# Reading a nanobody interface with an HNH endonuclease

The starting design is a nanobody (VHH) modelled against an HNH endonuclease from Aurantimonadaceae, where it rests mainly on the target's loops.

Target sequence: MARKNRDESWLADEEAERAPPEPCWLCGRPLGKTVDRFHPIPKSRGGKDTVPVHPICRETIDANFTASELVRHAESGTPLTDNETVARFVKWVSGKPADFHSATKTGR

Starting nanobody: QLQLVESGGGLVQAGGSLRLSCTASGSANIMGWFRQGPGKEREFVAVIYVLIGTTYYVDSVKGRFTISRDNAKNTLYLQMNSLKSEDTAVYYCAALRLSVPRSEYWGKGTRVTVSS

Here is the predicted structure of the unmutated complex.
Amino acid sequence: MARKNRDESWLADEEAERAPPEPCWLCGRPLGKTVDRFHPIPKSRGGKDTVPVHPICRETIDANFTASELVRHAESGTPLTDNETVARFVKWVSGKPADFHSATKTGR
Amino acid sequence: QLQLVESGGGLVQAGGSLRLSCTASGSANIMGWFRQGPGKEREFVAVIYVLIGTTYYVDSVKGRFTISRDNAKNTLYLQMNSLKSEDTAVYYCAALRLSVPRSEYWGKGTRVTVSS
Repeated sequence: MARKNRDESWLADEEAERAPPEPCWLCGRPLGKTVDRFHPIPKSRGGKDTVPVHPICRETIDANFTASELVRHAESGTPLTDNETVARFVKWVSGKPADFHSATKTGR
Repeated sequence: QLQLVESGGGLVQAGGSLRLSCTASGSANIMGWFRQGPGKEREFVAVIYVLIGTTYYVDSVKGRFTISRDNAKNTLYLQMNSLKSEDTAVYYCAALRLSVPRSEYWGKGTRVTVSS
């Protein structure tokens, strides 16, 4: 059974201590002080919604997906971690601080 | 559509233990347990970030509760030890898919009553 929109996110905006830390949309680690906004459907393709990500995660997405691939993932509801390079990146950062930043490897 | 089915709730004496289970019909990015006690708002208990295996707990249950997952059975567990009357609540299994927009899924809940 799924709940939508009407009945609050368990990522509740104002009750941080009574909800899990808000996760980065890509890696799932808690967000730090520096947060980028990412358009899962690119603005050039009409995307208006943004999601929060770590800066290093934003760079990793940008390096590994074309606009067409991003639209495909968004429309099918499939996670970007289906990409093996991105999945390995997410595993690699799993122990890093929320504001960790390092040079991003590119797959394209 | 993701289906979540909890089991394992019941009546237990203070100091006792109970294990909750939640079977999911598919995968999710984050899974967890929430609870709602009498007259209280629903509160976060424990979460597991499925791909990475990282867990987080609300302070009041740290050291007493353990969240875990059996990948082969697609089942989430909550082992609850040293139970207190304050742990009395309906416990909900929850799952989050990091799609756009994010999709949240909830079970129907299982009741845990801790008696003194």

Numbering runs sequentially along each chain and follows no antibody scheme. Binder residues I30, F34, V47, L96, E104 and W106 gather around target W10. Binder F44, Y49 and Y56 follow a proline-rich target stretch from P20 to P30, while binder L51 and I52 meet a target helix at V90 and S94. In the nanobody's third binding loop, L98 and V100 lie against target W25.

All structures and outcomes here are computed, and none has been checked by experiment. Each variant is compared with the parent sequence, meaning the best design up to that point.

## 1. What does A95R do to the interface?

Prediction: The variant is predicted to bind worse. Binder A95 only grazes target W10, and with arginine the complex cannot be placed reliably. A long, charged side chain may be hard to accommodate here, so alanine stays.

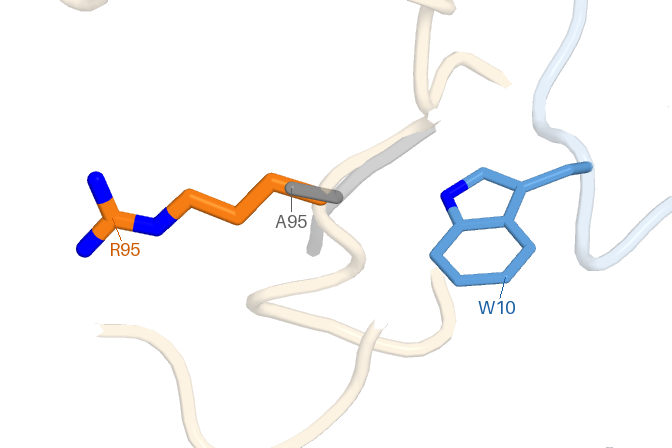
A95R laid onto the parent's pose near target W10, with the old side chain gray, the new one orange and target residues blue. Here and below, any dashes link polar atoms that lie close in one sampled model; only those that persist from model to model count as bonds in the text.

## 2. How does I30V+S99G compare with its parent?

Prediction: The pair is predicted to be tolerated, without gain, and is not kept. Valine preserves isoleucine's contacts with target W10 and P23. Where serine hardly reaches target W25, glycine forms backbone hydrogen bonds with target W25 and L80. Neighbouring contacts shift too: binder V100 takes over L98's backbone bond to target W25 and trades its packing against target W25 and P40 for T78. These changes may cancel out.

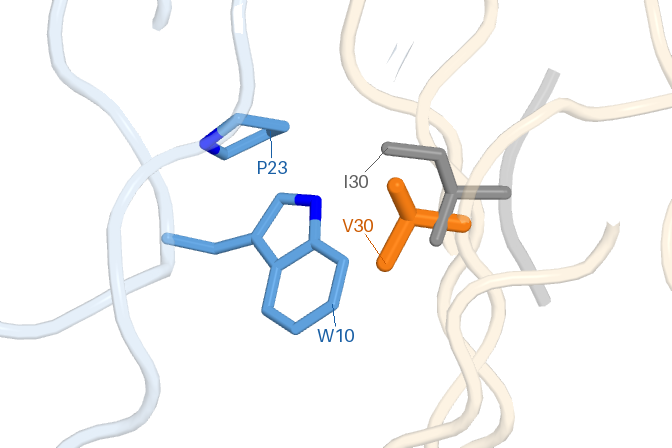
I30V beside target W10 and P23.

## 3. What happens with L98I+V100N?

Prediction: The predicted effect is negative, and the parent sequence stands. Binder L98 provides packing and a backbone hydrogen bond to target W25, and binder V100 touches target W25 and P40. The variant has no dependable modelled arrangement. Altered branching or added polarity could disturb this patch, but the edits cannot be separated.

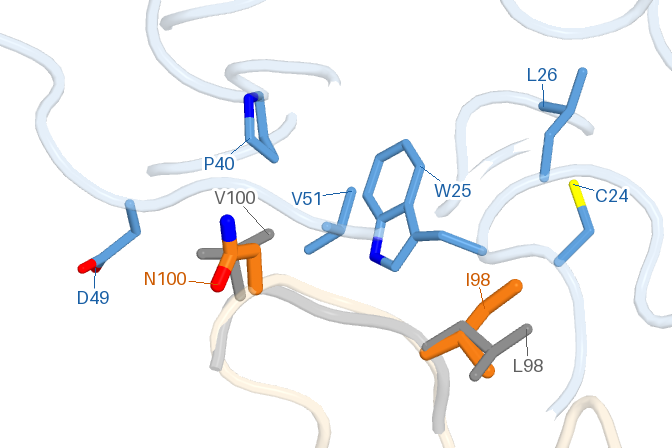
L98I+V100N laid onto the parent's pose near target W25, P40 and D49.

## 4. How does I52S fare?

Prediction: This variant is expected to be a stronger binder and becomes the parent sequence. Isoleucine leans on target S94, whereas serine only brushes target R29 and S94. Binder V100 also loosens from target P40. Lost contacts do not explain a gain, though a small polar residue may fit these polar neighbours more comfortably.

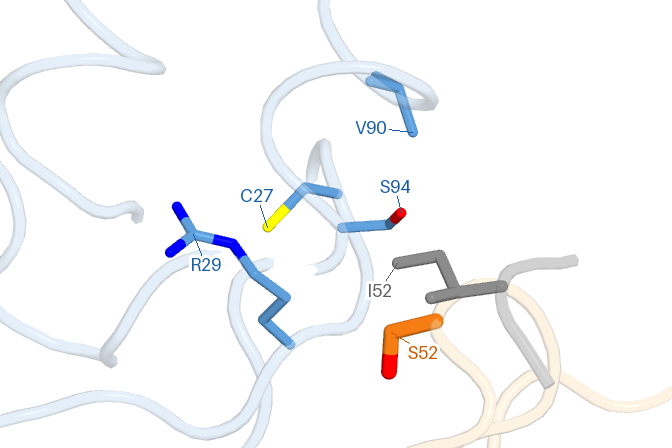
I52S among target C27, R29, V90 and S94.

## 5. What follows from S52K?

Prediction: The edit is predicted to be severely damaging. Serine's light contact with target R29 and S94 gives way to a complex that cannot be modelled with confidence. Lysine plausibly crowds the site and brings positive charge too close to the target's arginine. Serine is retained.

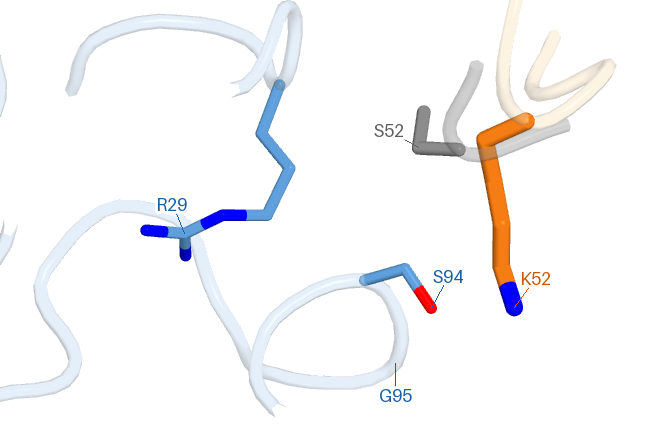
S52K near target R29, S94 and G95.

## 6. What is the effect of V100Y?

Prediction: The nanobody is predicted to bind far more tightly, and Y100 is carried forward. In the parent sequence, valine only skims this surface. Tyrosine lies against target P40, I41, D49 and A74 and hydrogen-bonds to D49, while binder S99 gains a backbone bond to target W25. The ring appears to fill space that valine cannot reach, with a hydroxyl suited to the aspartate.

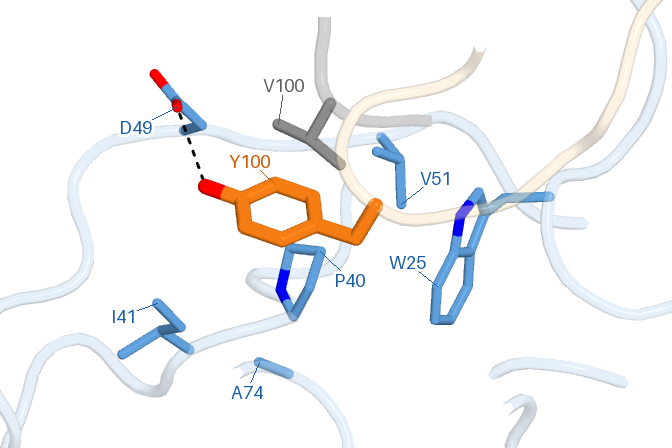
V100Y with target W25, P40, I41, D49 and A74.

## 7. How does the design respond to Y56S?

Prediction: The predicted effect is strongly negative, so tyrosine stays. Its ring rests against target P21 and P30, while serine scarcely reaches P21. Aromatic faces pair well with proline rings, and new contacts from binder F44 to target A19 and binder S52 to target S94 apparently cannot compensate.

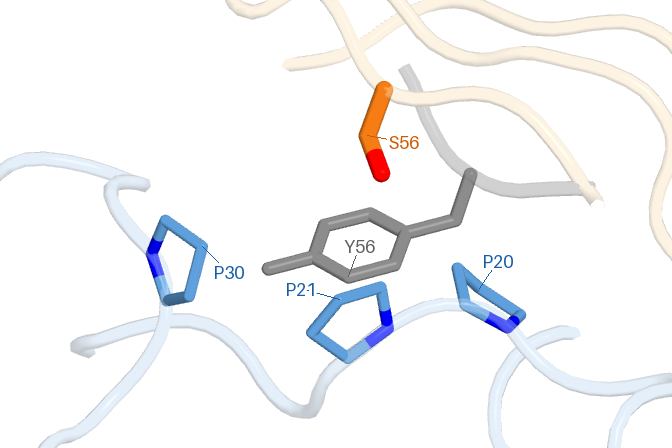
Y56S beside target P20, P21 and P30.

## 8. What does R102Y change?

Prediction: Binding is predicted to stay about the same, and R102 remains. Arginine's salt bridge to target E22 is exchanged for tyrosine's contacts with target W25 and V51. The charge pair and the ring packing seem to be of similar value.

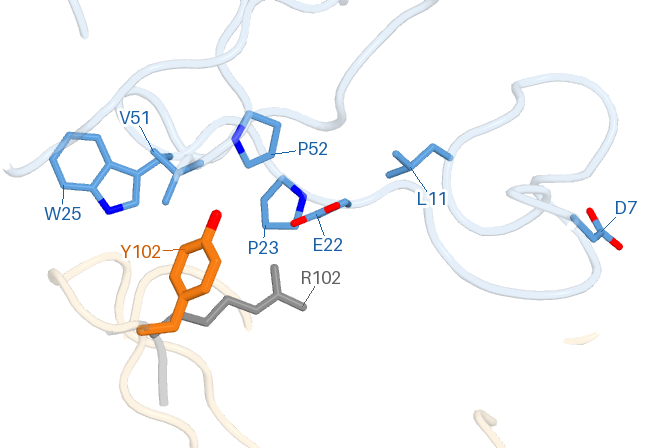
R102Y near target E22, W25 and V51.

## 9. How does S52T+E104R fare?

Prediction: This variant is predicted to bind much more weakly and is set aside. Threonine sits more closely than serine against target R29 and S94. Binder position 104 gives up target W10 for a hydrogen bond to the target D7 backbone, and binder R102 gains contact with target W25. Crowding at 52, poorer coverage of the target's W10, or both could be responsible.

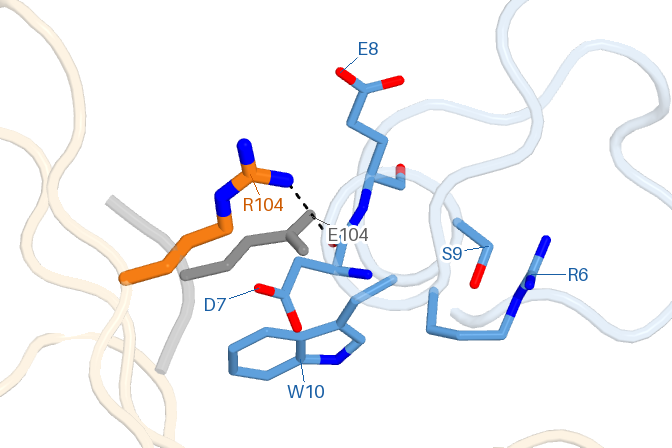
E104R alongside target D7, S9 and W10.

## 10. What comes of L51Y+L96Y?

Prediction: A weaker binder is expected, so both leucines stay. Binder position 51 shifts along the target helix from S94 to V90. Position 96 keeps target P23 but loses W10, while binder R102 picks up target W25. The larger rings may fit less well, although neither is tested alone.

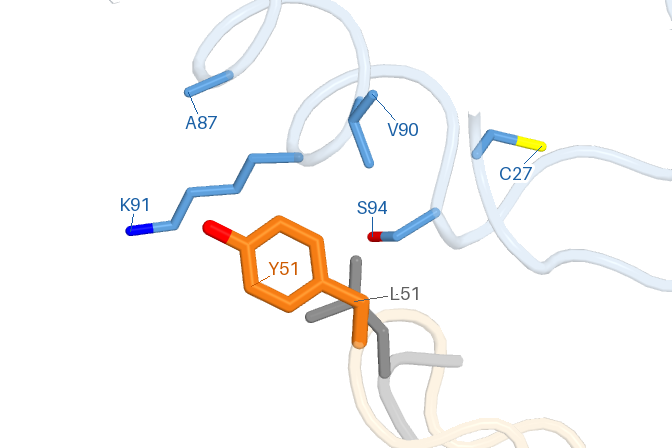
L51Y near target V90, K91 and S94.

## 11. What happens with Y100R?

Prediction: The variant is predicted to bind far worse, and Y100 is retained. Arginine keeps target P40 and forms a salt bridge with target D49, but loses I41 and A74. Binder S99 also loses its backbone bond to target W25. Complementary charge seems a poor substitute for tyrosine's broad fit.

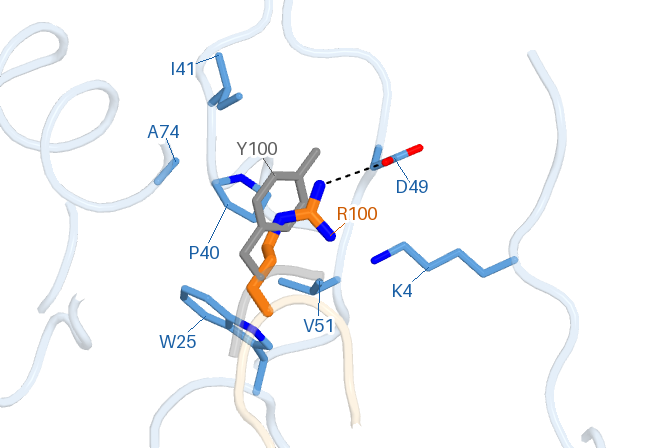
Y100R with target P40, I41, D49 and A74.

## 12. What is the effect of S99T?

Prediction: The predicted effect is neutral, and the edit is not adopted. Both residues hydrogen-bond to target W25 through their backbone, which probably makes the extra methyl group unimportant.

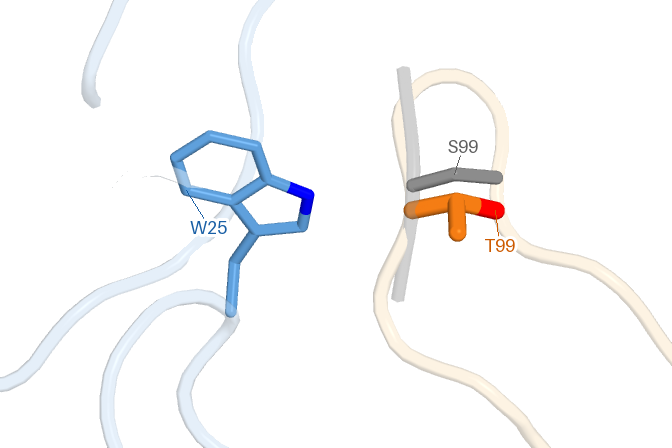
S99T beside target W25.

## 13. How does I30V fare on its own?

Prediction: The edit is predicted to be advantageous and joins the parent sequence. Valine touches target W10 and P23 just as isoleucine does, and binder F44 gains contact with target A19. These contacts do not clearly explain the benefit. The earlier neutral result involves S99G and a different parent, so context may matter.

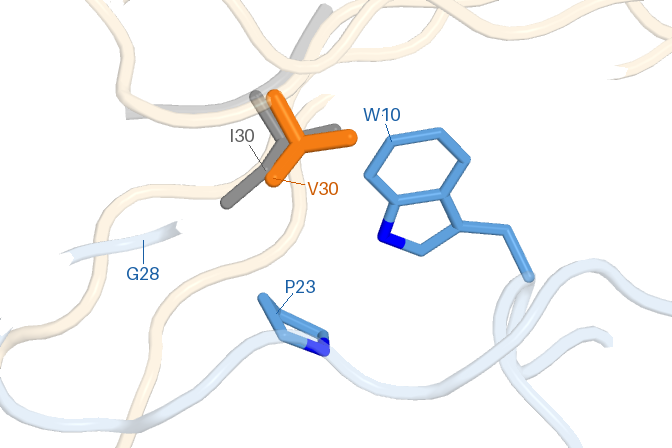
I30V near target W10, P23 and G28.

## 14. What does E104Y do?

Prediction: Tyrosine is predicted to be tolerated, with no advantage, so glutamate stays. Contact with target S9 and W10 survives, but the hydrogen bond to S9 goes. Binder F44 loses target A19, and binder L96 and R102 lose target L11. Covering the target's W10 may matter more than these other interactions.

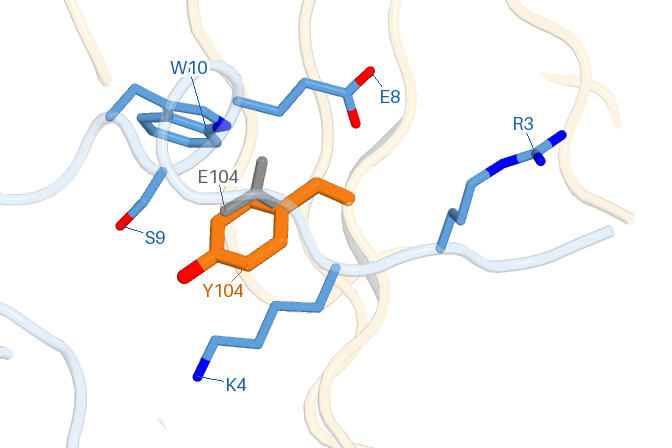
E104Y alongside target E8, S9 and W10.

## 15. How does A95V compare with its parent?

Prediction: Predicted binding is essentially unchanged, and A95 remains. Valine, like alanine, makes only glancing contact with target W10. The position seems to accept modest extra bulk, though not arginine.

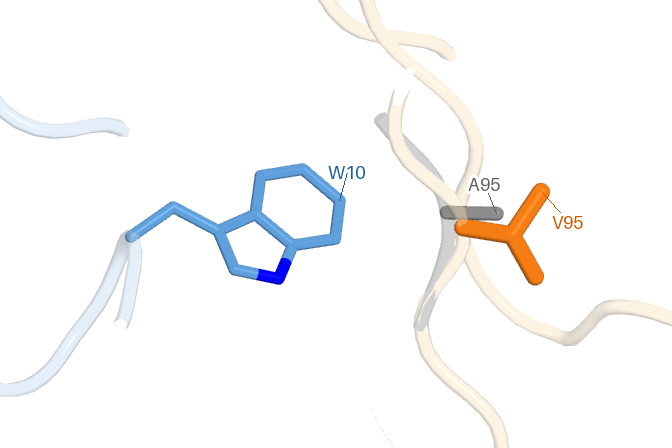
A95V beside target W10.

## 16. What follows from L98Y+E104D?

Prediction: The pair is predicted to be highly damaging and is dropped. Tyrosine keeps target P23 and W25 and adds C24, but replaces leucine's backbone bond to W25 with a bond to the P23 backbone. The shorter aspartate loses glutamate's hold on target S9 and W10. Binder F44, L51 and L96 also shed contacts, suggesting a wider disturbance that cannot be assigned to either edit.

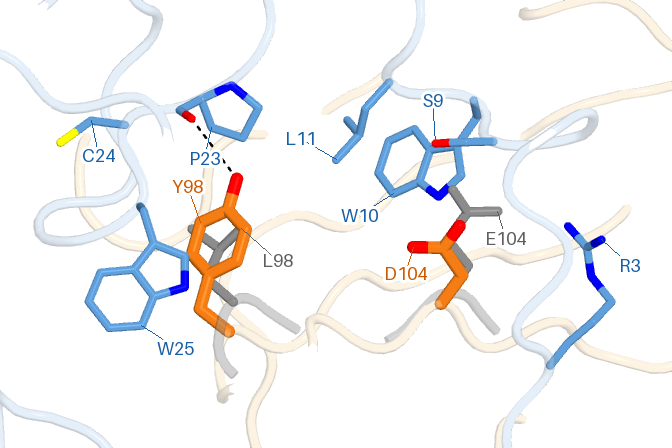
L98Y+E104D with target S9, W10, P23, C24 and W25.

## 17. What comes of G32P+S99K?

Prediction: The predicted effect is positive, and both edits are kept. Proline settles against target W10, which glycine hardly reaches. Lysine preserves serine's backbone bond to target W25 and extends to target G77. Binder E104 gains a hydrogen bond to target W10, while binder F44, A94 and L96 lose contact with target A19, W10 and L11, respectively. Either edit, or both, could supply the benefit.

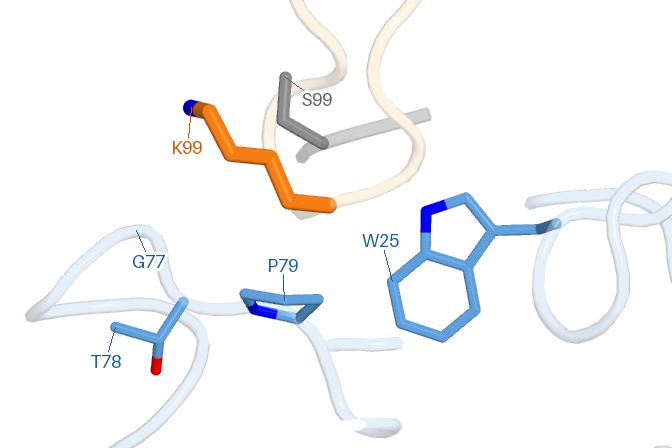
S99K near target W25, G77, T78 and P79.

## What does this target want from a binder?

The best design of the series carries I30V+G32P+I52S+S99K+V100Y. Its interface is modelled with confidence, and it is predicted to bind far better than the start.

Final nanobody: QLQLVESGGGLVQAGGSLRLSCTASGSANVMPWFRQGPGKEREFVAVIYVLSGTTYYVDSVKGRFTISRDNAKNTLYLQMNSLKSEDTAVYYCAALRLKYPRSEYWGKGTRVTVSS

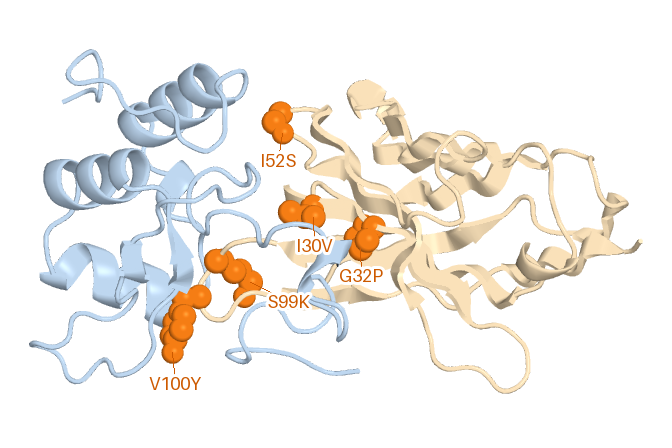
The final complex, with the target pale blue, the binder pale orange and side chains that differ from the start as orange spheres.

The predictions favor a largely nonpolar cradle for target W10, formed by binder P32, F34, L96 and W106 and edged by E104. Along the target's prolines, they favor binder V30 and the rings of Y49 and especially Y56. Binder L98 and the backbone at 99 hold target W25. The clearest single gain comes from tyrosine at 100, which spans target P40, I41 and A74 while bonding to D49. Beside target R29 and S94, a small serine is preferred at binder position 52.

Binder positions 99 and 102 allow some variety, and 104 accepts tyrosine. The predictions disfavor arginine at 95 or 100, lysine at 52 and shrinking Y56 to serine. Less certainly, since the evidence comes from paired edits, they also disfavor replacing the leucines at 51, 96 and 98 or drawing position 104 away from target W10.